Side-chain replacements in an antibody Fv against a CdiA-CT protein

The target is a bacterial CdiA-CT RNase A domain-containing protein from Actinomycetes.

Target sequence: MLAGKTPVLVHNSNCNLAQHEAAGGHAIARLVGKTDAELAARNIRYSSTFTDLAAAERATGGNLAANQGQVSQWLSGNGRRLVINGPMSAADGRVYERATQSILSPSGVTTVLQRNPSMPNGYHIVTSYPSP

Starting Fv, with VH and VL each numbered sequentially: VH: DVQLQESGPSLVKPSQTLSLTCSVTGDSISSGIWSWIRKFPGNRLEYMGYVYDDDLIYYNPSLKSRISITRDTSKNQYYLDLNSVTTEDTATYYCANHHGDYWGQGTLVTVSA VL: DIVLTQSPATLSVTPGNSVSLSCRASQSVGKNLHWYQQKSHESPRLLIKYASILESGIPSRFSGSGSGTDFTLSINSVETEDFGMYFCQQDYQQPYTFGGGTKLEIK

A model of the two together, with the target as the first chain:
């Protein structure tokens, strides 16, 4: 359990996305705070955004915590990247569905990790995004 | 709107390579995660692997020495190659997105001398 | 490997009745358990994700519950289009695995 800055339960202290972005990640630049017009312009079936950086860090941190077994197993091996999926708060993001031109609440978050020995926990977050 | 379609041979001889193509229309494969799943006679499903980009490819360890999954974003296609097949590789092969919300129709591949 | 054991293997039901299908994992998968339906001559269709979240477009008579090792798919008032195979699938730990399936058939 934890205590974070504002009393939300502390999930994963590794979820400083700016630090991961500096190590080579793209989550902030690509998937935080996008407008509905920016989402629609991607012209793919589902495009998504976290509402803000705090939402991205909550959802991504939650995903890491929920999947700690899979991440630990992966770190013990030699694979370069790992994808993990987990539930997230619907309030922390939006998913644009091209077929209906409508906004859906996300059900989950998809996070891609890359092995990186120079990071404290041995990986950095390549990307993280809400999924429908 | 979005369709995945498997294509390739329906009959492959033992020891050959099974090669399948998944053609995707209505969505771009360049930013998604794309999977191959197969269903054996008797209704057993096996997750074979997936591709995200050239640096994130997963293979089921039971297949790791024989399987290759690749993609061509300019054609919006991704591929399965399974080497050194035996009759135990007879199955219906599906392409699907990683989240599982859309699938191809499936293609039956029989491995027989 | 995480083994998912589905029971019963076959479930015969009269349309209008309600059923529950079980999926038990050999070790905890948290909430990373998903349910698929596959009708004859069709591809699998995602029904429930993360144990209890209904996929868009799936009728509300479907619901899911559970976490850890014990999961249930429930169908209230089975309709004729619901007959077919049901599979659970976990993506908590590689290799990702499916259950052996439950066949839902008309009584």
């Amino acid at each position: 359990m934890l205590a974070g800055k504002t009393p939300v339960l502390v999930h994963n202290s590794n979820c400083n996305l700016a630090q991961h972005e500096a190590a080579g990640g793209h989550a902030i630049a690509r998937l935080v705070g996008k407008t509905d017009a920016e989402l629609a312009a991607r012209n793919i079936r589902y495009s998504s955004t976290f509402t803000d950086l705090a939402a991205a860090e909550r959802a991504t941190g939650g995903n890491l915590a929920a999947n700690q077994g899979q991440v630990s197993q992966w770190l013990s091996g030699n694979g370069r990247r790992l994808v993990i999926n987990g539930p997230m708060s619907a309030a922390d993001g939006r998913v644009y569905e091209r077929a209906t031109q409508s906004i859906l609440s996300p059900s989950g978050v998809t996070t891609v990790l890359q092995r990186n020995p120079s990071m404290p926990n041995g990986y950095h977050i390549v990307t993280s995004y809400p999924s429908p | 709107d979005v369709q995945l379609q498997e294509s390739g041979p329906s009959l492959v001889k033992p020891s050959q390579t099974l090669s399948l193509t998944c053609s995707v229309t209505g969505d771009s494969i360049s930013s998604g995660i794309w999977s191959w799943i197969r269903k054996f006679p008797g209704n057993r499903l096996e997750y074979m692997g997936y591709v995200y980009d050239d640096d994130l490819i997963y293979y089921n360890p039971s297949l790791k020495s024989r399987i290759s999954i690749t993609r061509d974003t300019s054609k919006n296609q991704y591929y399965l190659d399974l080497n050194s097949v035996t009759t135990e590789d007879t199955a219906t092969y599906y392409c699907a997105n990683h989240h599982g919300d859309y699938w191809g129709q499936g293609t039956l591949v029989t491995v027989s001398a | 490997d995480i083994v998912l054991t589905q029971s019963p293997a076959t479930l015969s039901v009269t349309p209008g009745n309600s059923v529950s299908l079980s999926c038990r994992a050999s070790q905890s998968v948290g909430k990373n358990l998903h349910w698929y339906q596959q009708k004859s001559h069709e591809s699998p269709r995602l029904l429930i994700k993360y144990a209890s979240i209904l996929e868009s477009g799936i009728p509300s008579r479907f619901s899911g519950s559970g976490s850890g090792t014990d999961f249930t798919l429930s169908i209230n008032s089975v309709e004729t289009e619901d007959f077919g195979m049901y599979f659970c699938q976990q993506d908590y730990q590689q290799p990702y695995t499916f259950g052996g399936g439950t066949k839902l058939e008309i009584k």

All structures and binding outcomes here are computed predictions, not measurements.

The first round replaces VH aspartate 27 with glutamate and VL tyrosine 50 with glycine. Asp27, in CDR-H1, touches target Arg45 and hydrogen-bonds to its backbone, while Tyr50, in CDR-L2, lies against target Asn85, Gly86 and Pro87. Predicted binding is far worse than for the parent sequence, and the pair is dropped. The complex cannot be modeled reliably. Losing the ring is a plausible cause, but the two effects cannot be separated.

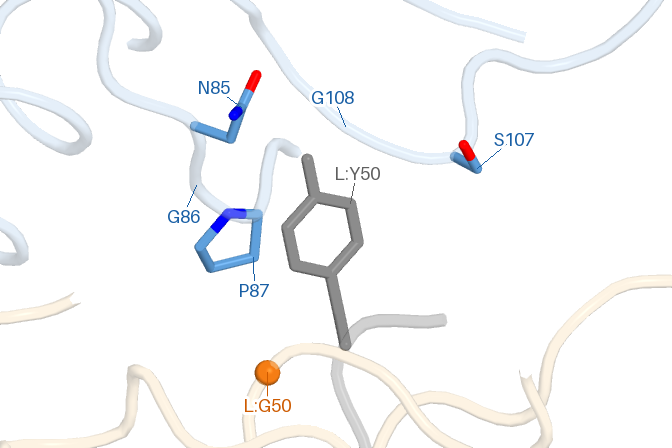
VL tyrosine 50 to glycine near target Asn85, Gly86 and Pro87, with the old side chain gray, the new orange and the target blue. Only one of the repeated predictions is pictured each time, with dashes for its possible hydrogen bonds; the discussion ignores those that don't recur across predictions.

Next comes VL tyrosine 92 to aspartate, in CDR-L3. The tyrosine rests on target Gly69, and its backbone hydrogen-bonds to Gln70. The predicted consequence is a loss of binding, so tyrosine stays. Aspartate only grazes target Ala66 and Gln70, and neighboring VL Gln93 loses its packing on target Gln73. A short carboxylate probably covers this helix poorly.

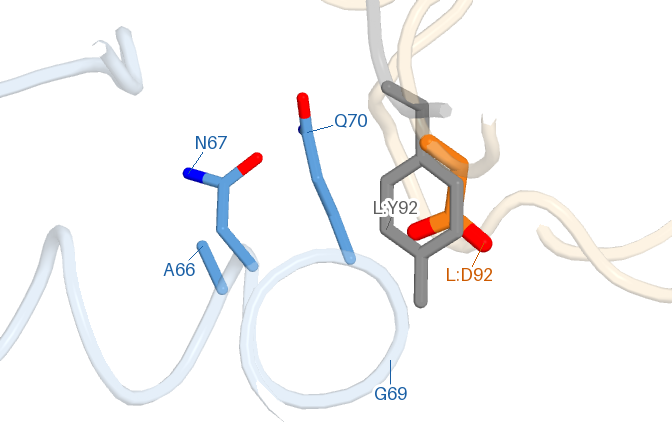
VL tyrosine 92 to aspartate beside target Ala66, Gly69 and Gln70.

VH tyrosine 102, which leans on target Arg45 from CDR-H3, is changed to methionine. The Fv becomes a tighter binder in the prediction, and Met102 enters the parent sequence. Methionine keeps the contact, and VH Asp27 gains a salt bridge to target Arg98. A slimmer side chain may fit more easily beside the arginine.

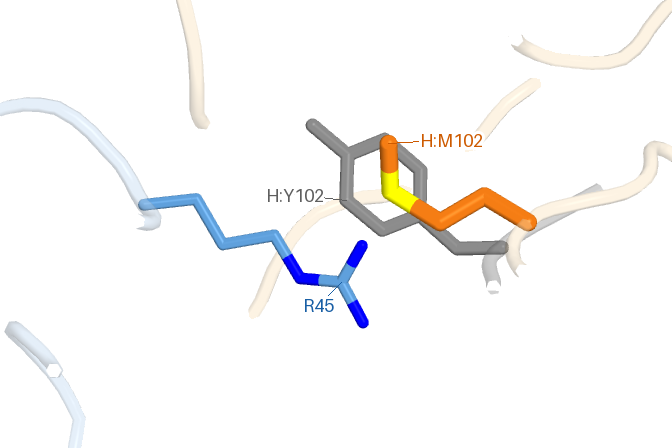
VH tyrosine 102 to methionine beside target Arg45.

The following round takes VH leucine 56 to alanine. This CDR-H2 leucine contacts target Arg81, Leu82, Val83 and Val112. The replacement produces a predicted gain and is carried forward. Alanine makes no persistent contact here, and VH Asp55 leaves target Arg81, but VH Tyr50 now hydrogen-bonds to the target Val83 backbone and VH Tyr52 reaches Val112. Removing bulk may let these tyrosines settle against the strands.

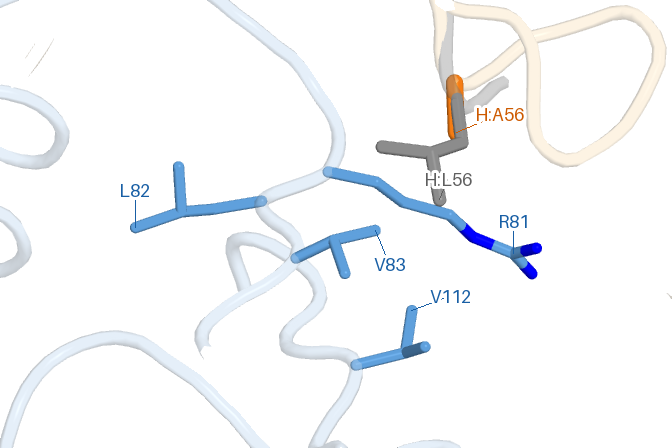
VH leucine 56 to alanine near target Arg81, Leu82, Val83 and Val112.

VL lysine 31, which just brushes target Pro87 from CDR-L1, becomes arginine. Computed binding seems level with the parent sequence, which keeps lysine. Arginine packs against the proline and VH Asp55 gains contacts with target Arg81, but the VH links from Asp27 to target Arg98 and Tyr50 to Val83 disappear. Gains and losses may cancel.

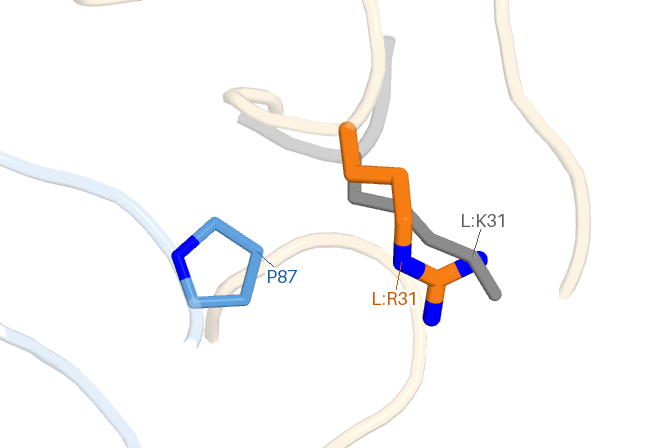
VL lysine 31 to arginine beside target Pro87.

Another round changes VL isoleucine 53, which sits against target Ser107 in CDR-L2, to asparagine. The variant is predicted to bind worse and is set aside. Asparagine hydrogen-bonds to the Ser107 backbone, while VL Lys49 loses its bond to the target Pro132 backbone. An amide must shed water to bind, so it may be a poor trade for nonpolar packing.

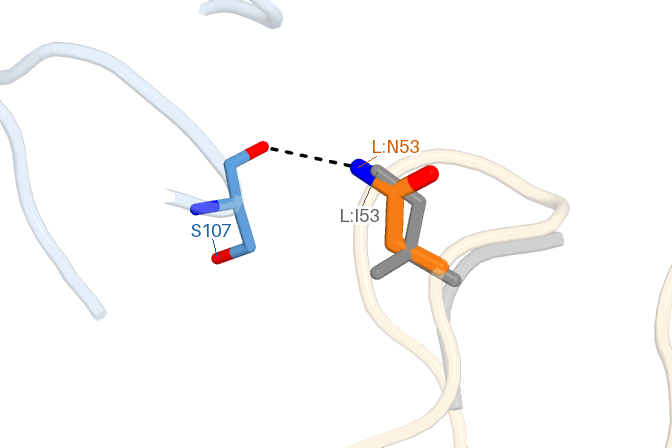
VL isoleucine 53 to asparagine beside target Ser107.

VH aspartate 53, the CDR-H2 salt-bridge partner of target Arg81, is changed to asparagine. This makes no difference to predicted binding, and aspartate remains. The neutral amide hardly reaches Arg81, but VH Tyr52 now packs there, perhaps compensating for the lost ion pair.

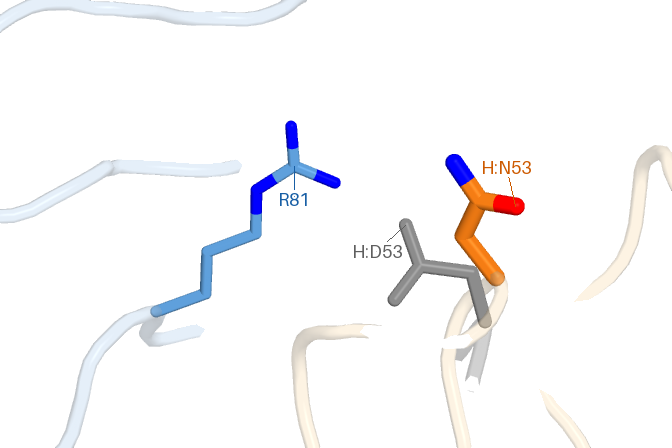
VH aspartate 53 to asparagine beside target Arg81.

VL glutamine 93, by now only skimming target Gln70 and Gln73, becomes threonine. The Fv is expected to bind neither more nor less tightly, so the replacement is not kept. Threonine is equally distant, which suggests that neither polar side chain contributes much.

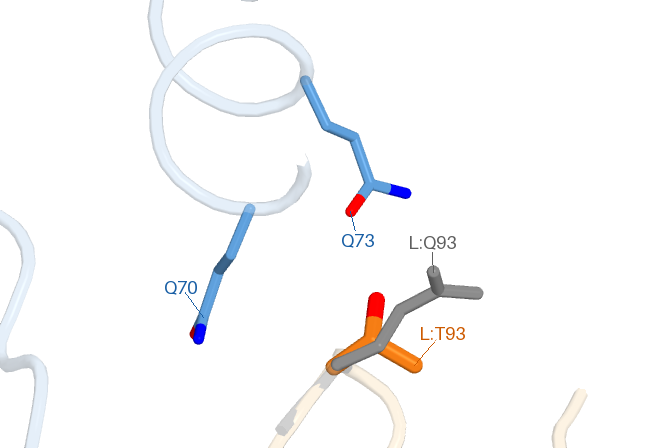
VL glutamine 93 to threonine near target Gln70 and Gln73.

In CDR-L1, VL asparagine 32 hydrogen-bonds to the backbone of target Asn85 and is replaced with serine. There is no net change in modeled binding, and the parent sequence stands. Serine loses the bond and lightly touches target Ala66 and Asn67, so that bond appears dispensable.

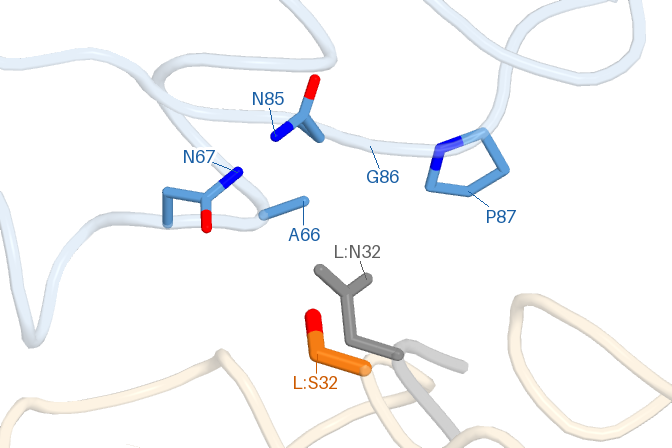
VL asparagine 32 to serine among target Ala66, Asn67 and Asn85.

VH tyrosine 52, resting on target Val112, is changed to isoleucine. Predicted binding seems on a par with the parent sequence, and tyrosine is retained. Isoleucine packs on target Val83 instead, and VH His99 picks up target Pro132. One nonpolar contact apparently substitutes for another.

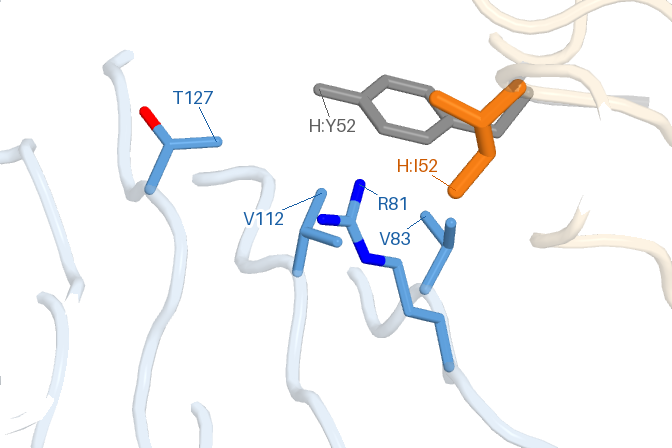
VH tyrosine 52 to isoleucine near target Val83 and Val112.

VL isoleucine 53, against target Ser107, is now changed to phenylalanine. The two are predicted to bind equivalently, and isoleucine stays. The ring covers both Pro106 and Ser107 of the target. Together with the asparagine result, this suggests that nonpolar character matters more here than size.

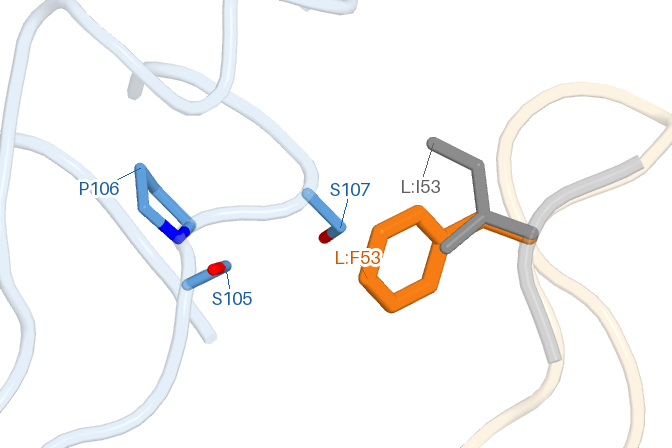
VL isoleucine 53 to phenylalanine beside target Pro106 and Ser107.

VH glycine 26, whose backbone hydrogen-bonds to target Arg98 from CDR-H1, becomes alanine. The calculation shows no difference in binding, and glycine is kept. The bond survives, as is reasonable for a contact that needs no side chain.

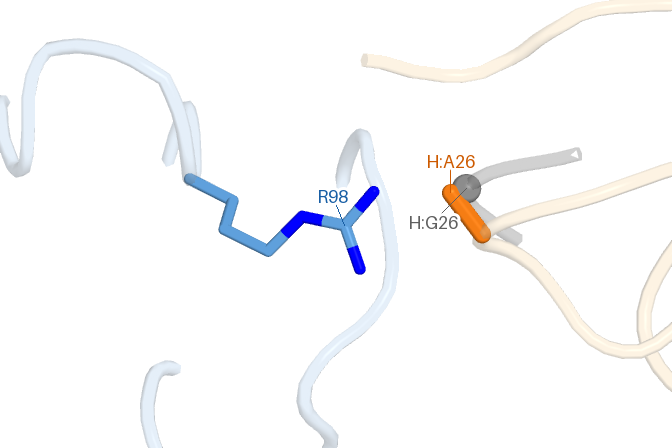
VH glycine 26 to alanine beside target Arg98.

VH methionine 102, in contact with target Arg45, is changed to valine. The modeled Fv is neither a tighter nor a weaker binder, so methionine remains. Valine scarcely reaches the arginine. The earlier gain may therefore owe more to removing tyrosine than to methionine's own packing.

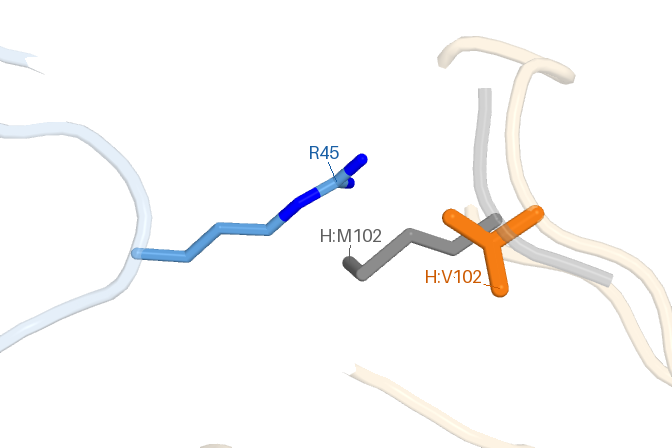
VH methionine 102 to valine beside target Arg45.

VH glycine 26, with its backbone bond to target Arg98, is next replaced with aspartate. This produces no net change in predicted binding and is not adopted. The backbone bond persists, but VH Asp27 loses its salt bridge to Arg98. The added charge brings no evident benefit.

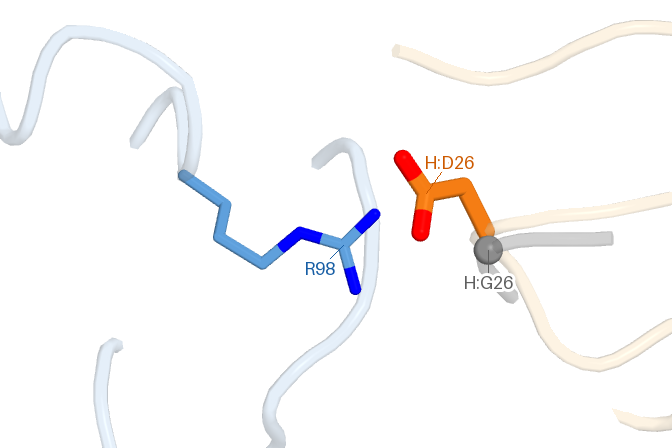
VH glycine 26 to aspartate beside target Arg98.

VH aspartate 27 is changed to leucine. The aspartate packs against target Ile44 and Arg45, hydrogen-bonds to the Arg45 backbone and pairs with Arg98. Computed binding seems weaker than for the parent sequence, which keeps aspartate. Leucine retains only the Arg45 packing, and VH Asp1 also loses a salt bridge to target Arg98. Since the Asp27 bridge has vanished elsewhere without net cost, the backbone bond may be the more important loss.

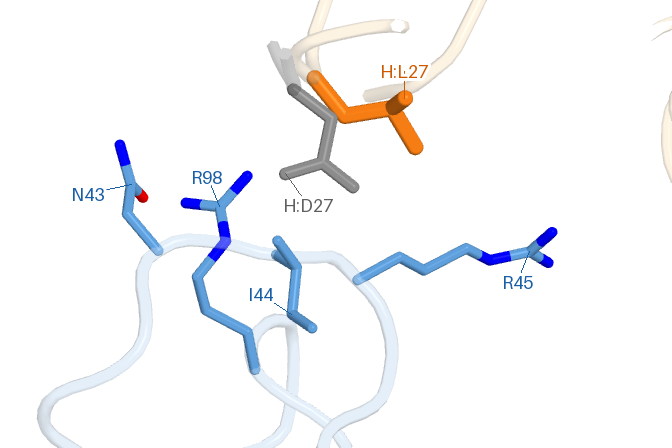
VH aspartate 27 to leucine near target Ile44, Arg45 and Arg98.

One round combines VL tyrosine 92 to lysine with VL glutamine 93 to tryptophan. Tyr92 bonds through its backbone to target Gln70, and Gln93 lightly touches Gln70 and Gln73. The variant is predicted to bind better and becomes the parent sequence. Lys92 keeps the Gln70 bond and adds one to the target Ala66 backbone, while Trp93 lies on Gly69 and Gln70. VH Asp1, His99 and Asp101 gain contacts with target Arg45, Pro132 and Tyr46, respectively, although VH Tyr50 and VL Tyr96 each lose a hydrogen bond. Better coverage of the helix may explain the gain, but neither replacement can be credited alone.

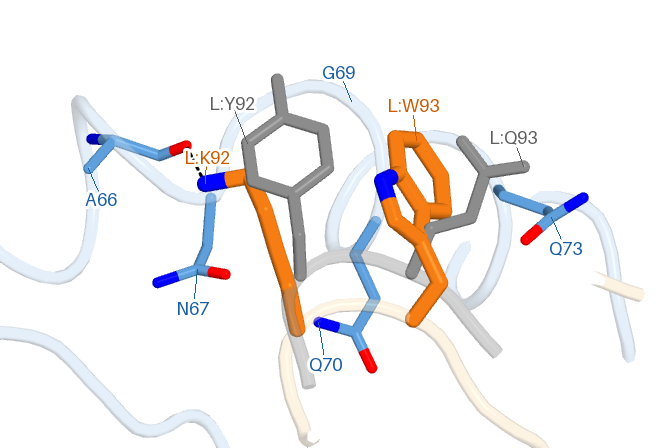
VL tyrosine 92 to lysine and glutamine 93 to tryptophan beside target Ala66, Gly69 and Gln70.

VL asparagine 32 to phenylalanine is paired with VL glutamine 94 to serine. Asn32 bonds to the target Asn85 backbone, and Gln94 grazes target Gln70, Leu82 and Val83. The predicted consequence is a large loss, and both are discarded. Phe32 packs among target Ala66, Asn67, Gly86 and Pro87, and Ser94 only brushes Gln73. VH Ala56, VL Lys49 and VL Tyr50 lose packing on target Arg81, Pro132 and Gly108, respectively. Because serine is tolerated at 32, crowding by the ring seems likelier than the missing bond, though Ser94 may contribute.

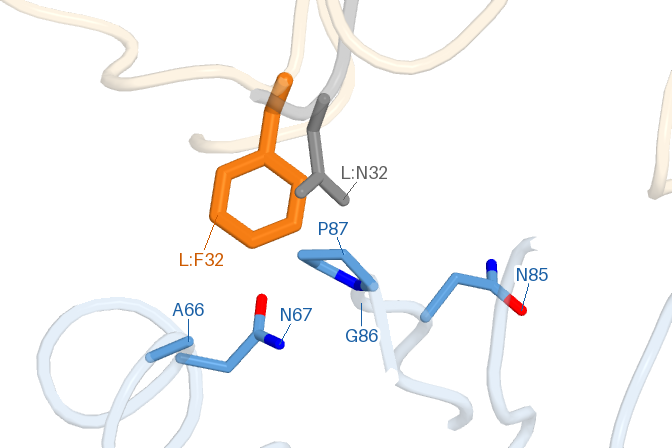
VL asparagine 32 to phenylalanine among target Ala66, Asn67, Gly86 and Pro87.

The best design carries VH Ala56 and Met102 with VL Lys92 and Trp93. It has a confidently modeled interface and is predicted to bind far better than the starting Fv.

Final sequence: VH: DVQLQESGPSLVKPSQTLSLTCSVTGDSISSGIWSWIRKFPGNRLEYMGYVYDDDAIYYNPSLKSRISITRDTSKNQYYLDLNSVTTEDTATYYCANHHGDMWGQGTLVTVSA VL: DIVLTQSPATLSVTPGNSVSLSCRASQSVGKNLHWYQQKSHESPRLLIKYASILESGIPSRFSGSGSGTDFTLSINSVETEDFGMYFCQQDKWQPYTFGGGTKLEIK

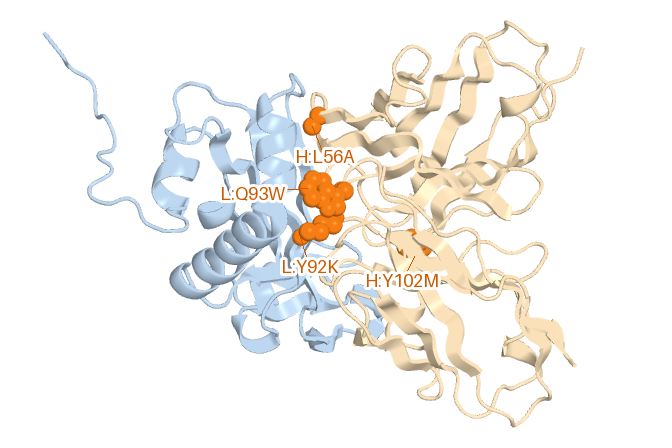
The whole final complex, with the target pale blue, the Fv pale orange and the changed side chains as orange spheres.

Around target Arg45 and Arg98, the predictions favor aspartate over leucine at VH 27, and methionine or valine over tyrosine at VH 102. On the strands bearing target Val83 and Val112, they favor alanine at VH 56 beside a bulky residue at VH 52. They also favor a nonpolar VL 53 against target Ser107, and VL Lys92 with Trp93, rather than Asp92, on the helix around target Gln70. Retaining the VL Tyr50 ring over target Gly86 and Pro87 and a small polar residue at VL 32 is prudent, although that evidence comes from paired replacements. VH 26, VH 53 and VL 31 tolerate the alternatives tried, and extra contacts alone do not ensure better predicted binding.